Biochemist: A phenylalanine on a helix near the N terminus marks this site on our target, a bacterial TfoX N-terminal domain-containing protein.

The target sequence is: MSASPEFVEYIKELFGSSLGALKGSKFFGGFAFKSGSKQFAMIMDNTLYFCVNDKTRPKYEALGMESFSYATQKRRVNVKKYYSAPEDLFEDNEKLIAWAKEAIESAYTGVERVA

The starting nanobody is: ELQLVESGGGLVQAGGSLTVSCAASGFTFRGYEMHWSRQAPGKERELVATIIVGNITEYADTVKGRFTISRDNAKNTLYLQMNSLKPEDTAMYYCARRDVGRGNFYYWGQGTQVTVSG

Structure prediction before any mutation:
């Protein structure tokens, strides 16, 4: 399942104008949200994911959220840059916006890691 | 503690209508993808209807146009309105919460029996 148009519009509505000018585009299997040149969020399988960095990832993990992942023929790939948004955020739009602003910040301030 | 408790099942004649309910507690109901599934004797459990955050819904082809999933976030209750019931709809109906972002687990209720006669 990809990103349904209805769910994309719902998320756009929740973000409203509170995050400044946002751009969005479809990409393989989902929908991406950008602030300026940086993607800070995406919808995959009708689930909202936020960009994280090394400073913010622990709070997602402490809540039991998992990174975006997908299977290939050989293995499961984990995309540690993106974690699912906690479900309680949809109950509190001000909190959702605060987490989205943090995700924007994370997209611009992420620490490069050498493998 | 997470609980999902179905109710409202019963015996109904073919062509009739019935609403089953699922009372949810112990979690932030509004934010979770919720399902109705059913299992007839000797068959595998099958997905009937899905509702995700934002009240976007999807249905199995076999019930589309006859069944309606909905939820009341103020009461933490999930509903399935079943119209034009057929004997083939006879099954145990289960409410479920799907945790897509938490390992894609399902949490199931105990079920409520719907029996369609005639």
């Amino acid at each position: 399942m990809s990103a349904s148009p209805e769910f994309v519009e719902y998320i756009k509505e929740l973000f409203g104008s509170s995050l400044g000018a946002l751009k969005g585009s479809k990409f393989f299997g989902g929908f991406a949200f950008k602030s300026g040149s940086k993607q800070f969020a995406m919808i995959m399988d009708n689930t909202l994911y936020f960009c994280v960095n090394d400073k913010t990832r622990p709070k997602y993990e402490a809540l039991g959220m998992e990174s975006f992942s997908y299977a290939t023929q050989k293995r499961r790939v984990n995309v540690k840059k993106y974690y699912s948004a906690p479900e309680d955020l949809f109950e509190d739009n001000e909190k959702l916006i605060a987490w989205a602003k943090e995700a924007i910040e994370s997209a611009y301030t992420g620490v490069e890691r050498v493998a | 503690e997470l609980q999902l408790v179905e109710s409202g099942g019963g015996l109904v004649q073919a062509g009739g209508s019935l609403t089953v309910s699922c009372a949810a507690s112990g979690f932030t109901f509004r934010g979770y993808e919720m399902h109705w599934s059913r299992q007839a004797p000797g068959k595998e459990r099958e997905l009937v209807a899905t509702i995700i955050v934002g009240n976007i819904t999807e249905y199995a082809d076999t019930v589309k146009g006859r069944f309606t999933i909905s939820r009341d976030n103020a009461k933490n209750t999930l509903y399935l309105q079943m119209n034009s019931l057929k004997p083939e709809d006879t099954a145990m109906y289960y409410c479920a919460r799907r945790d897509v972002g938490r390992g894609n687990f399902y949490y199931w209720g105990q079920g409520t029996q719907v029996t369609v006669s005639g």

How do they meet?

Structural biologist: All structures and outcomes here are computed predictions, with no experimental check. Numbering is sequential along each chain, not by antibody convention. The binder's CDR2 covers that phenylalanine, target F7, while CDR1 lies against target E87, D88 and E91. CDR3 reaches the target loops around D45 and E66. Each round compares a mutation with the template, the best design so far.

Biochemist: Does G54A reduce the binder's affinity for the target?

Structural biologist: Yes, predicted affinity decreases. Binder G54 in CDR2 just grazes target Y10, and with alanine no reliable pose emerges. The turn may need glycine's backbone freedom, or lack room for a methyl group.

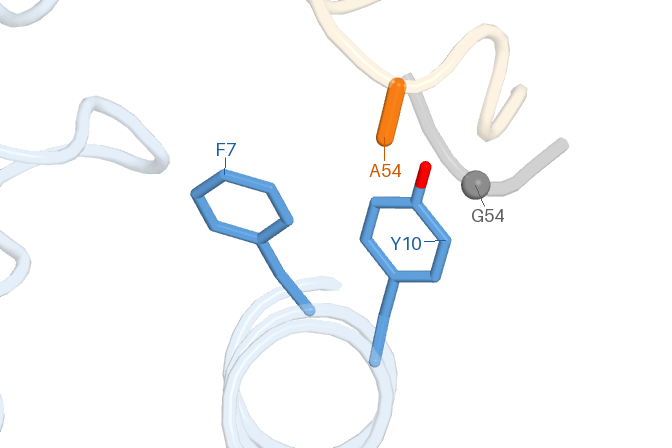
Binder mutation G54A is shown with the old residue in gray, the new one in orange, and target F7 and Y10 in blue. In every panel, a dashed line is a polar contact in that particular model; the discussion ignores those that don't recur across predictions.

Biochemist: What is the net effect of R102Y on binding?

Structural biologist: A predicted loss. Binder R102 in CDR3 hydrogen-bonds to the backbone of target L63, rests against M65 and forms a salt bridge with E87. The variant cannot be placed confidently, perhaps because tyrosine lacks the charge to pair with that glutamate.

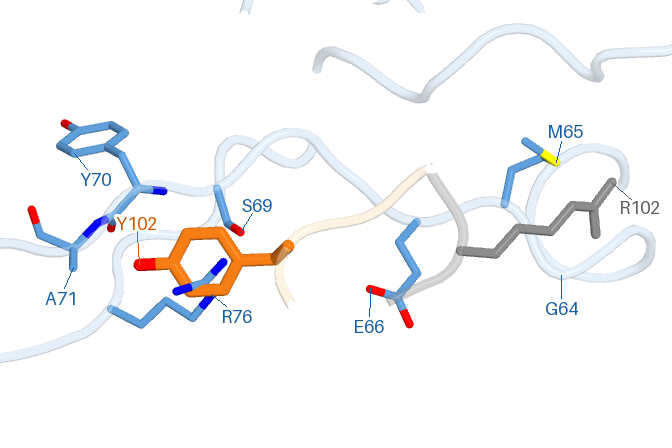
R102Y is overlaid on the template's pose, near target residues including M65, E66 and Y70.

Biochemist: In the model, does I56M tighten or loosen the complex?

Structural biologist: It loosens the modelled complex. Binder I56 in CDR2 sits against target E6 and F7, whereas methionine leaves the docking uncertain. Its longer, more flexible chain may fit that helix less snugly.

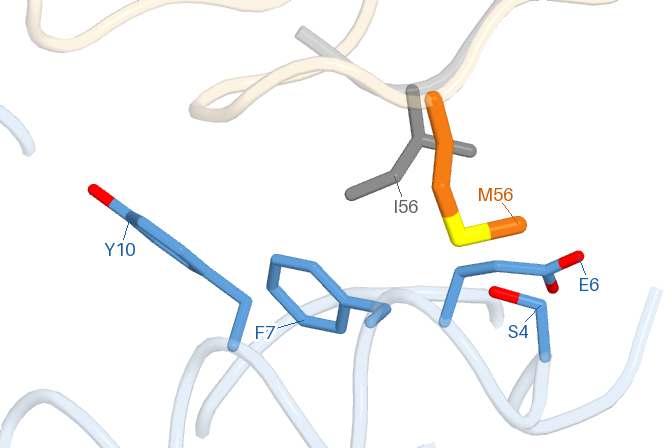
I56M is laid onto the template's pose beside target S4, E6, F7 and Y10.

Biochemist: Does G103S lower affinity?

Structural biologist: Yes, computed affinity falls. The backbone of binder G103 in CDR3 hydrogen-bonds to target E66. Serine could in principle do the same, but gives no dependable pose, suggesting that a side chain disturbs the loop's shape.

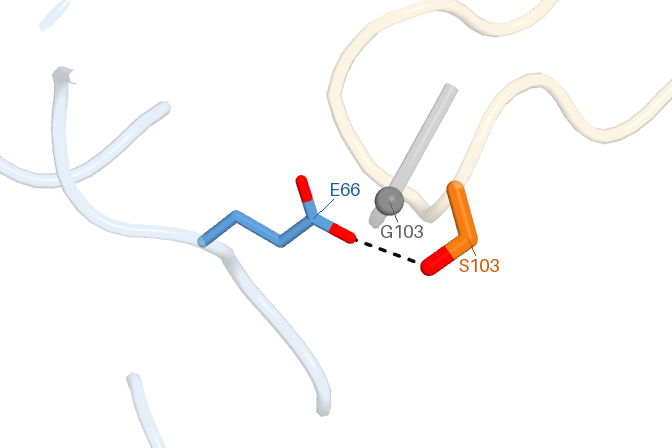
G103S is shown beside target E66.

Biochemist: What does E58D do to binding overall?

Structural biologist: It brings a predicted gain and joins the template. Binder E58 in CDR2 only brushes target M1 and N46, and the shorter aspartate, with the same charge, makes no persistent contact in this round. The contacts don't explain the gain.

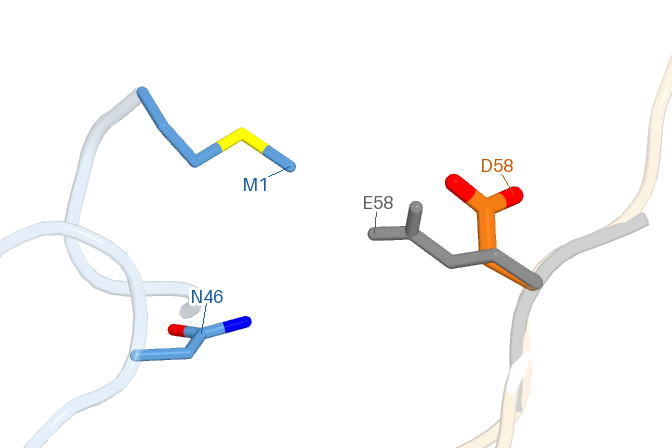
E58D is shown with target M1 and N46.

Biochemist: Does E33Q tighten or loosen this complex?

Structural biologist: It greatly loosens the modelled complex, so the template keeps its glutamate. Binder E33 in CDR1 has no stable contact with the target, yet the neutral amide leaves the pose unresolved. Any effect is presumably indirect.

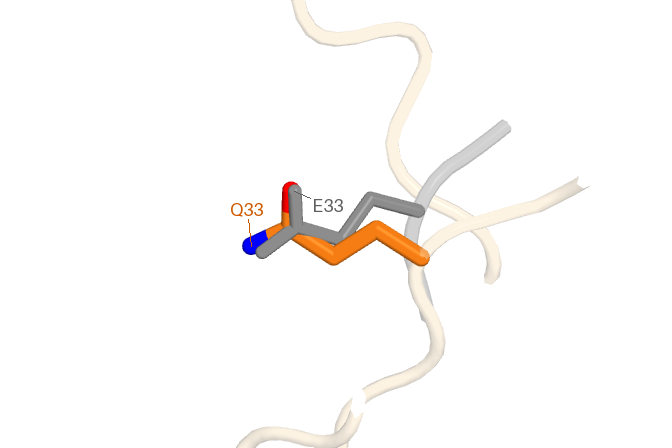
E33Q is shown with no target residue close enough to draw.

Biochemist: Does R102M reduce affinity?

Structural biologist: Yes, predicted affinity drops sharply, and the binder's placement becomes unreliable. Methionine might still lie against target M65, but cannot replace arginine's salt bridge to target E87 or its hydrogen bond to L63. A long side chain alone seems insufficient.

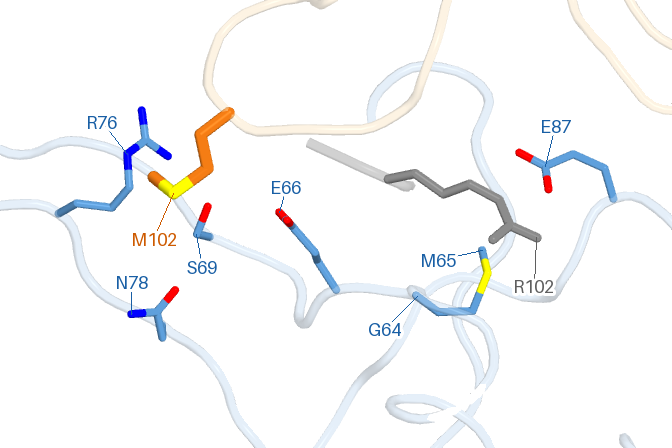
R102M is overlaid on the template's pose, near target residues including M65, E66 and E87.

Biochemist: What is the net effect of putting M34T into the template?

Structural biologist: A large computed loss in binding, with no trustworthy pose. Binder M34 in CDR1 makes no lasting target contact. This position usually points into a nanobody's core, so a small polar threonine may undermine the loop's support.

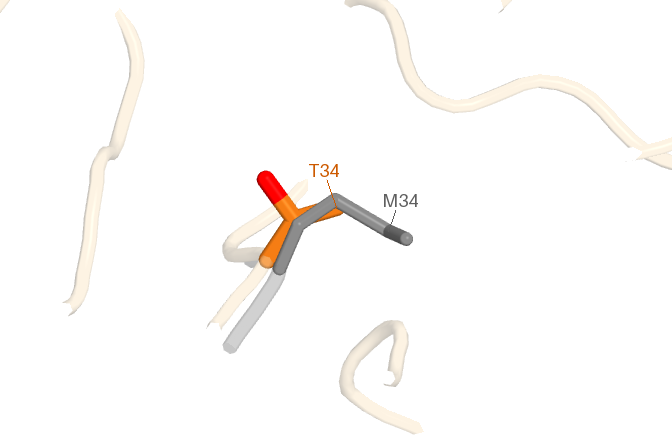
M34T is laid onto the template's pose, with no target residue near enough to show.

Biochemist: Is the complex tighter or looser with R102G?

Structural biologist: Much looser in the model, with no convincing pose. Glycine removes the side chain that reaches target L63, M65 and E87. Since tyrosine and methionine also lose ground, arginine's charged, hydrogen-bonding tip is probably what matters.

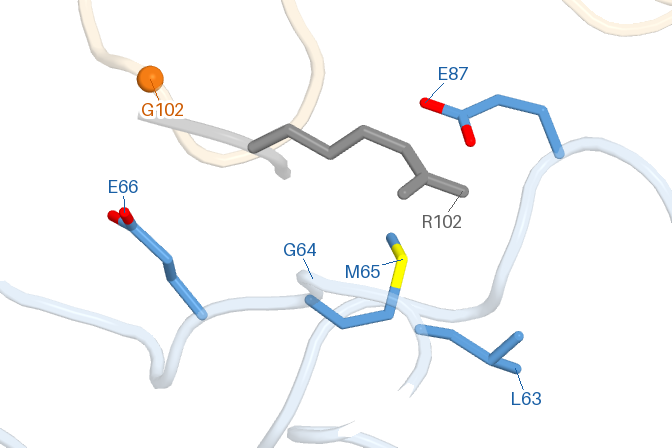
R102G is superimposed on the template's pose beside target L63, G64, M65, E66 and E87.

Biochemist: Does G103R cost the binder affinity?

Structural biologist: Yes, affinity is expected to decrease. Arginine might seem a natural partner for target E66, but the existing hydrogen bond uses the binder's backbone, and the variant finds no clear pose. As with serine, the loop may need glycine's flexibility.

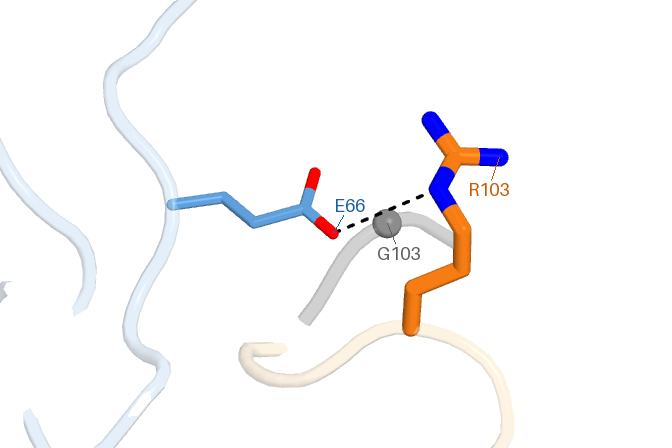
G103R is shown next to target E66.

Biochemist: On balance, how does F105R affect binding?

Structural biologist: It gives a predicted gain and is carried forward with E58D. Neither residue at this CDR3 position contacts the target consistently. Added positive charge may suit so acidic a site from a distance, though no direct contact confirms that.

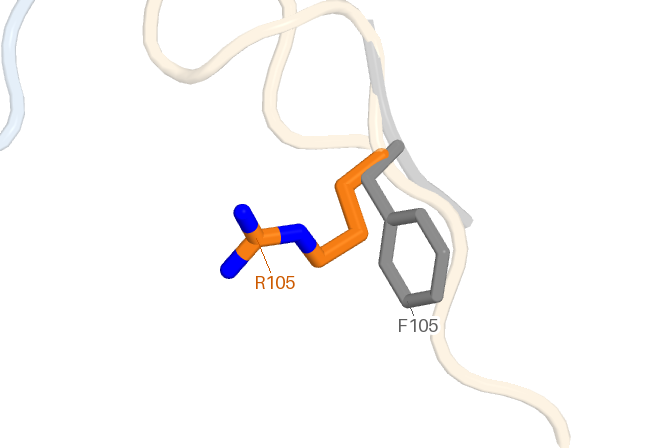
F105R is shown with no target residue within drawing range.

Biochemist: Does G101P tighten or loosen the complex?

Structural biologist: It loosens the modelled complex severely. The backbone of binder G101 in CDR3 hydrogen-bonds to the backbone of target E66 and to target S84. Proline lacks an amide hydrogen and restricts the backbone, either of which could explain its uncertain docking.

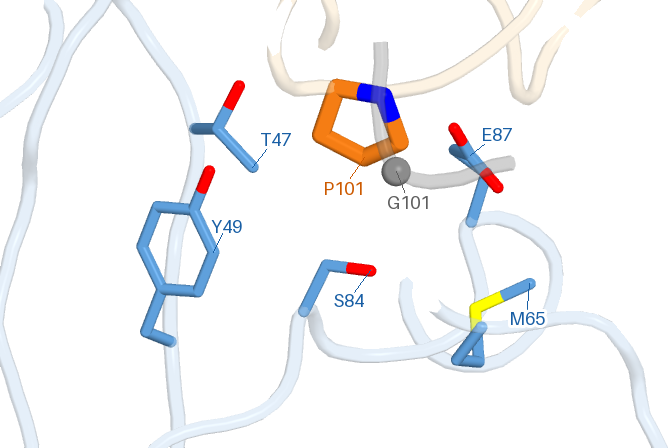
G101P is shown among target T47, Y49, M65, S84 and E87.

Biochemist: Does E33Q reduce affinity when made on the present template?

Structural biologist: No, predicted affinity now increases, and E33Q is kept. Neither glutamate nor glutamine holds a steady target contact. The template differs from the earlier attempt only by F105R, so the outcome appears to depend on that background. A changed charge balance among the binder's loops is possible, but the contacts leave the reason open.

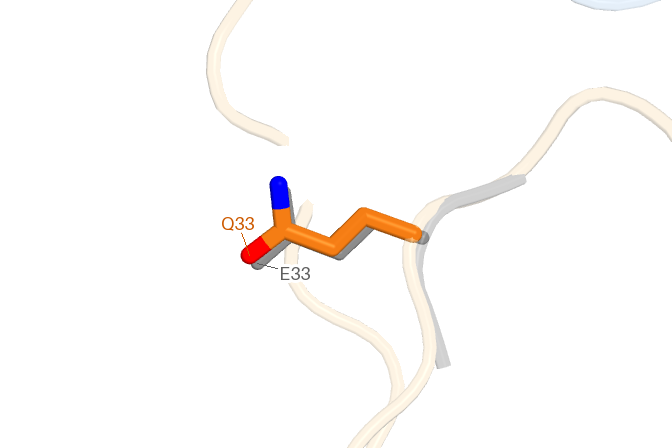
E33Q is shown in the updated template, with no target residue near enough to draw.

Biochemist: What is the net effect of G31I?

Structural biologist: A large predicted loss in binding. Binder G31 in CDR1 only skims target E87, F90 and E91, and isoleucine presses against them all. However, neighbouring binder R30 loses the packing and salt bridge it has with target E91 in the template. The added bulk seems to displace a more valuable interaction.

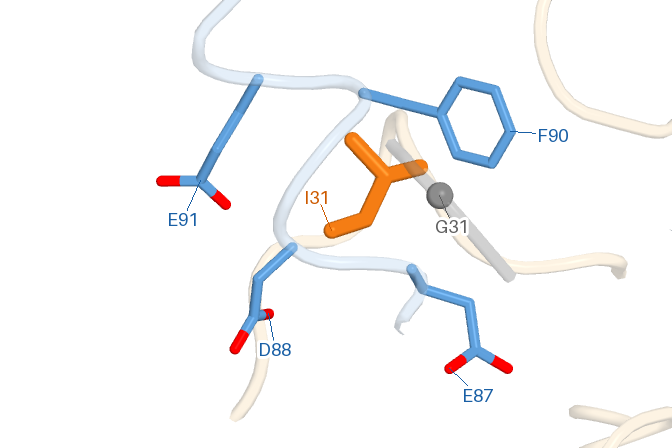
G31I is shown with target E87, D88, F90 and E91.

Biochemist: Does I52L make the complex tighter or looser?

Structural biologist: Far looser, according to the prediction. Binder I52 in CDR2 nestles against target F7 and N46, while leucine yields no credible pose. The side chains are equal in size, so the position of the branch probably matters.

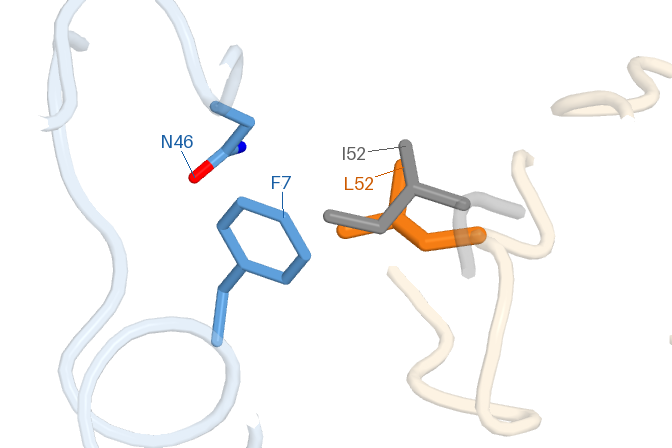
I52L is shown beside target F7 and N46.

Biochemist: Does V100W lower affinity?

Structural biologist: Yes, computed affinity falls steeply. In the template, binder V100 in CDR3 fits against target D45 and T47. The variant has no settled placement, and tryptophan's rings are probably too large for that space.

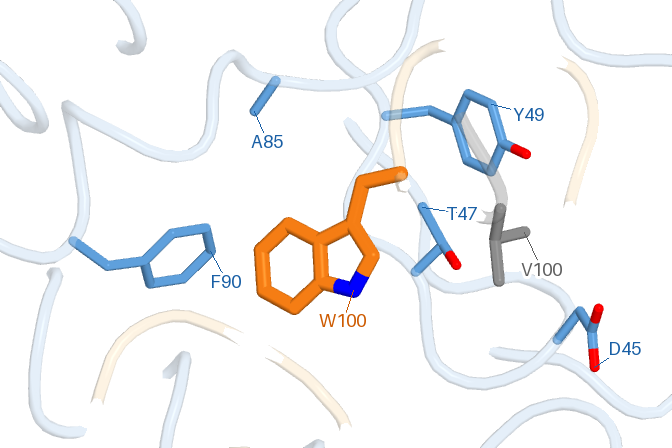
V100W is shown among target D45, T47, Y49, A85 and F90.

Biochemist: What is the overall effect of I56L?

Structural biologist: A large loss in modelled binding. Isoleucine's contact with target E6 and F7 gives way to an unreliable pose. Leucine and methionine are both hydrophobic, but neither branches next to the backbone, which may be the shape this surface needs.

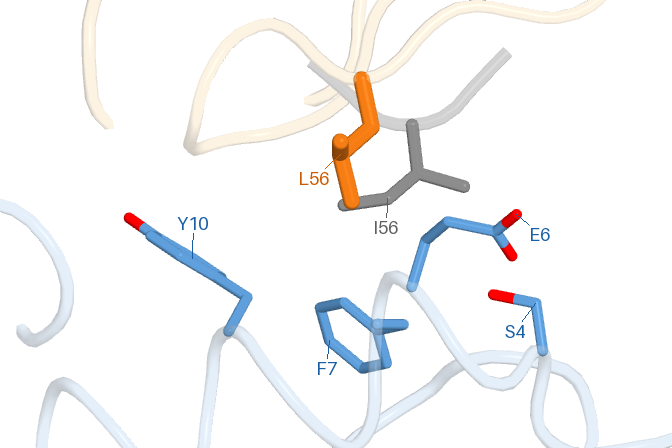
I56L is shown with target S4, E6, F7 and Y10.

Biochemist: In the model, does G101S tighten or loosen the complex?

Structural biologist: It greatly loosens the modelled complex and leaves the pose in doubt. Unlike proline, serine keeps its amide hydrogen, so losing that cannot explain both results. More likely, glycine's small size and flexibility let the backbone reach target E66 and S84.

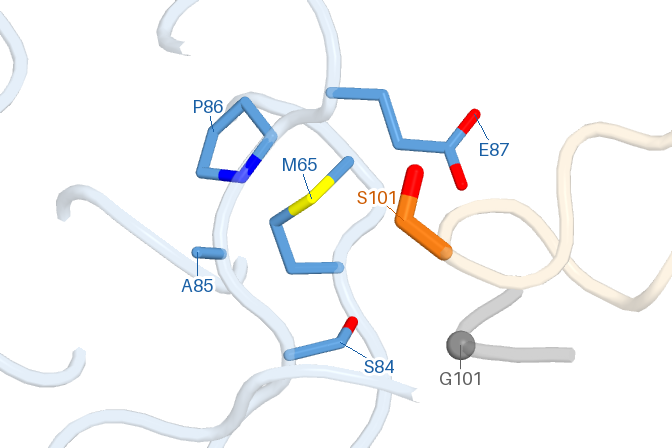
G101S is shown near target M65, S84, A85, P86 and E87.

Biochemist: Does G31D reduce affinity?

Structural biologist: Yes, predicted affinity drops heavily, with no secure pose. Aspartate would bring negative charge to where glycine lightly meets target E87, F90 and E91. Repulsion may contribute, but uncharged isoleucine also fares badly, so crowding is the likelier shared cause.

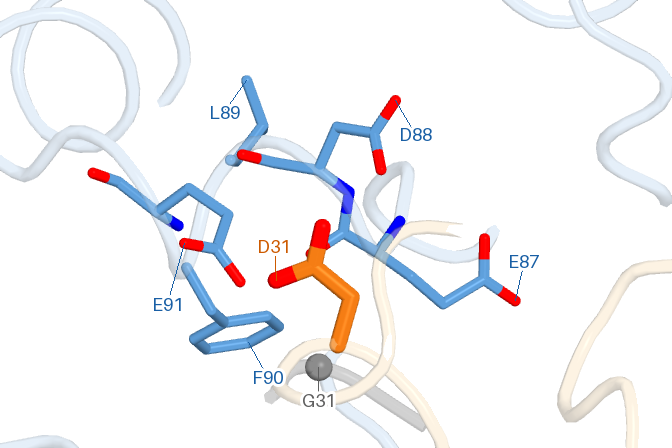
G31D is overlaid on the template's pose beside target E87, D88, L89, F90 and E91.

Biochemist: Which design ranks highest overall?

Structural biologist: The one carrying E33Q, E58D and F105R. Its predicted binding is far better than the starting design's, with moderate confidence in the interface. Of the changed residues, only D58 touches the target in this model, at M1. Binder T28 also hydrogen-bonds to target D88, and binder R30 pairs with target E91.

Its sequence is: ELQLVESGGGLVQAGGSLTVSCAASGFTFRGYQMHWSRQAPGKERELVATIIVGNITDYADTVKGRFTISRDNAKNTLYLQMNSLKPEDTAMYYCARRDVGRGNRYYWGQGTQVTVSG

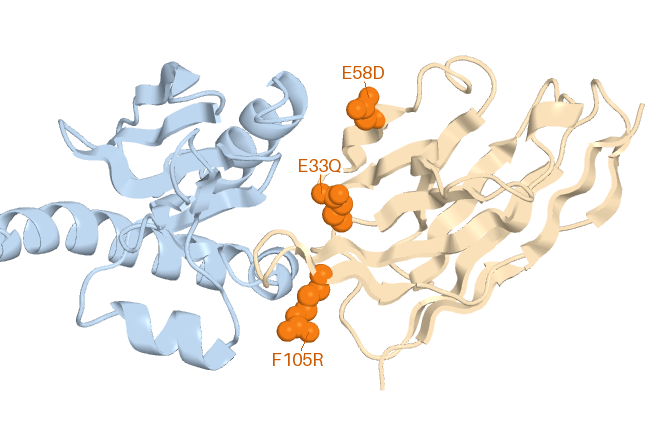
The whole final complex shows the target in pale blue and the binder in pale orange, with side chains that differ from the start as orange spheres.

Biochemist: So what does this target want from a binder?

Structural biologist: The predictions favor branched hydrophobic side chains over target F7, Y10 and F90, supplied by binder I52, V53 and I56, and a compact V100 against target T47. They favor arginines facing the acids, with binder R30 at target E91, R98 at D45 and R102 at E87, though only R102 is probed directly. Glycine is preferred at binder 101 and 103, where the backbone makes the hydrogen bonds, and at 31 and 54, where room looks limited.

Away from the main contacts, the predictions favor binder D58 and R105, with Q33 helping only once R105 is present. They argue against replacing those glycines, swapping the isoleucines even for leucine, putting a bulky ring at binder 100, removing the charge at 102 or placing threonine at 34.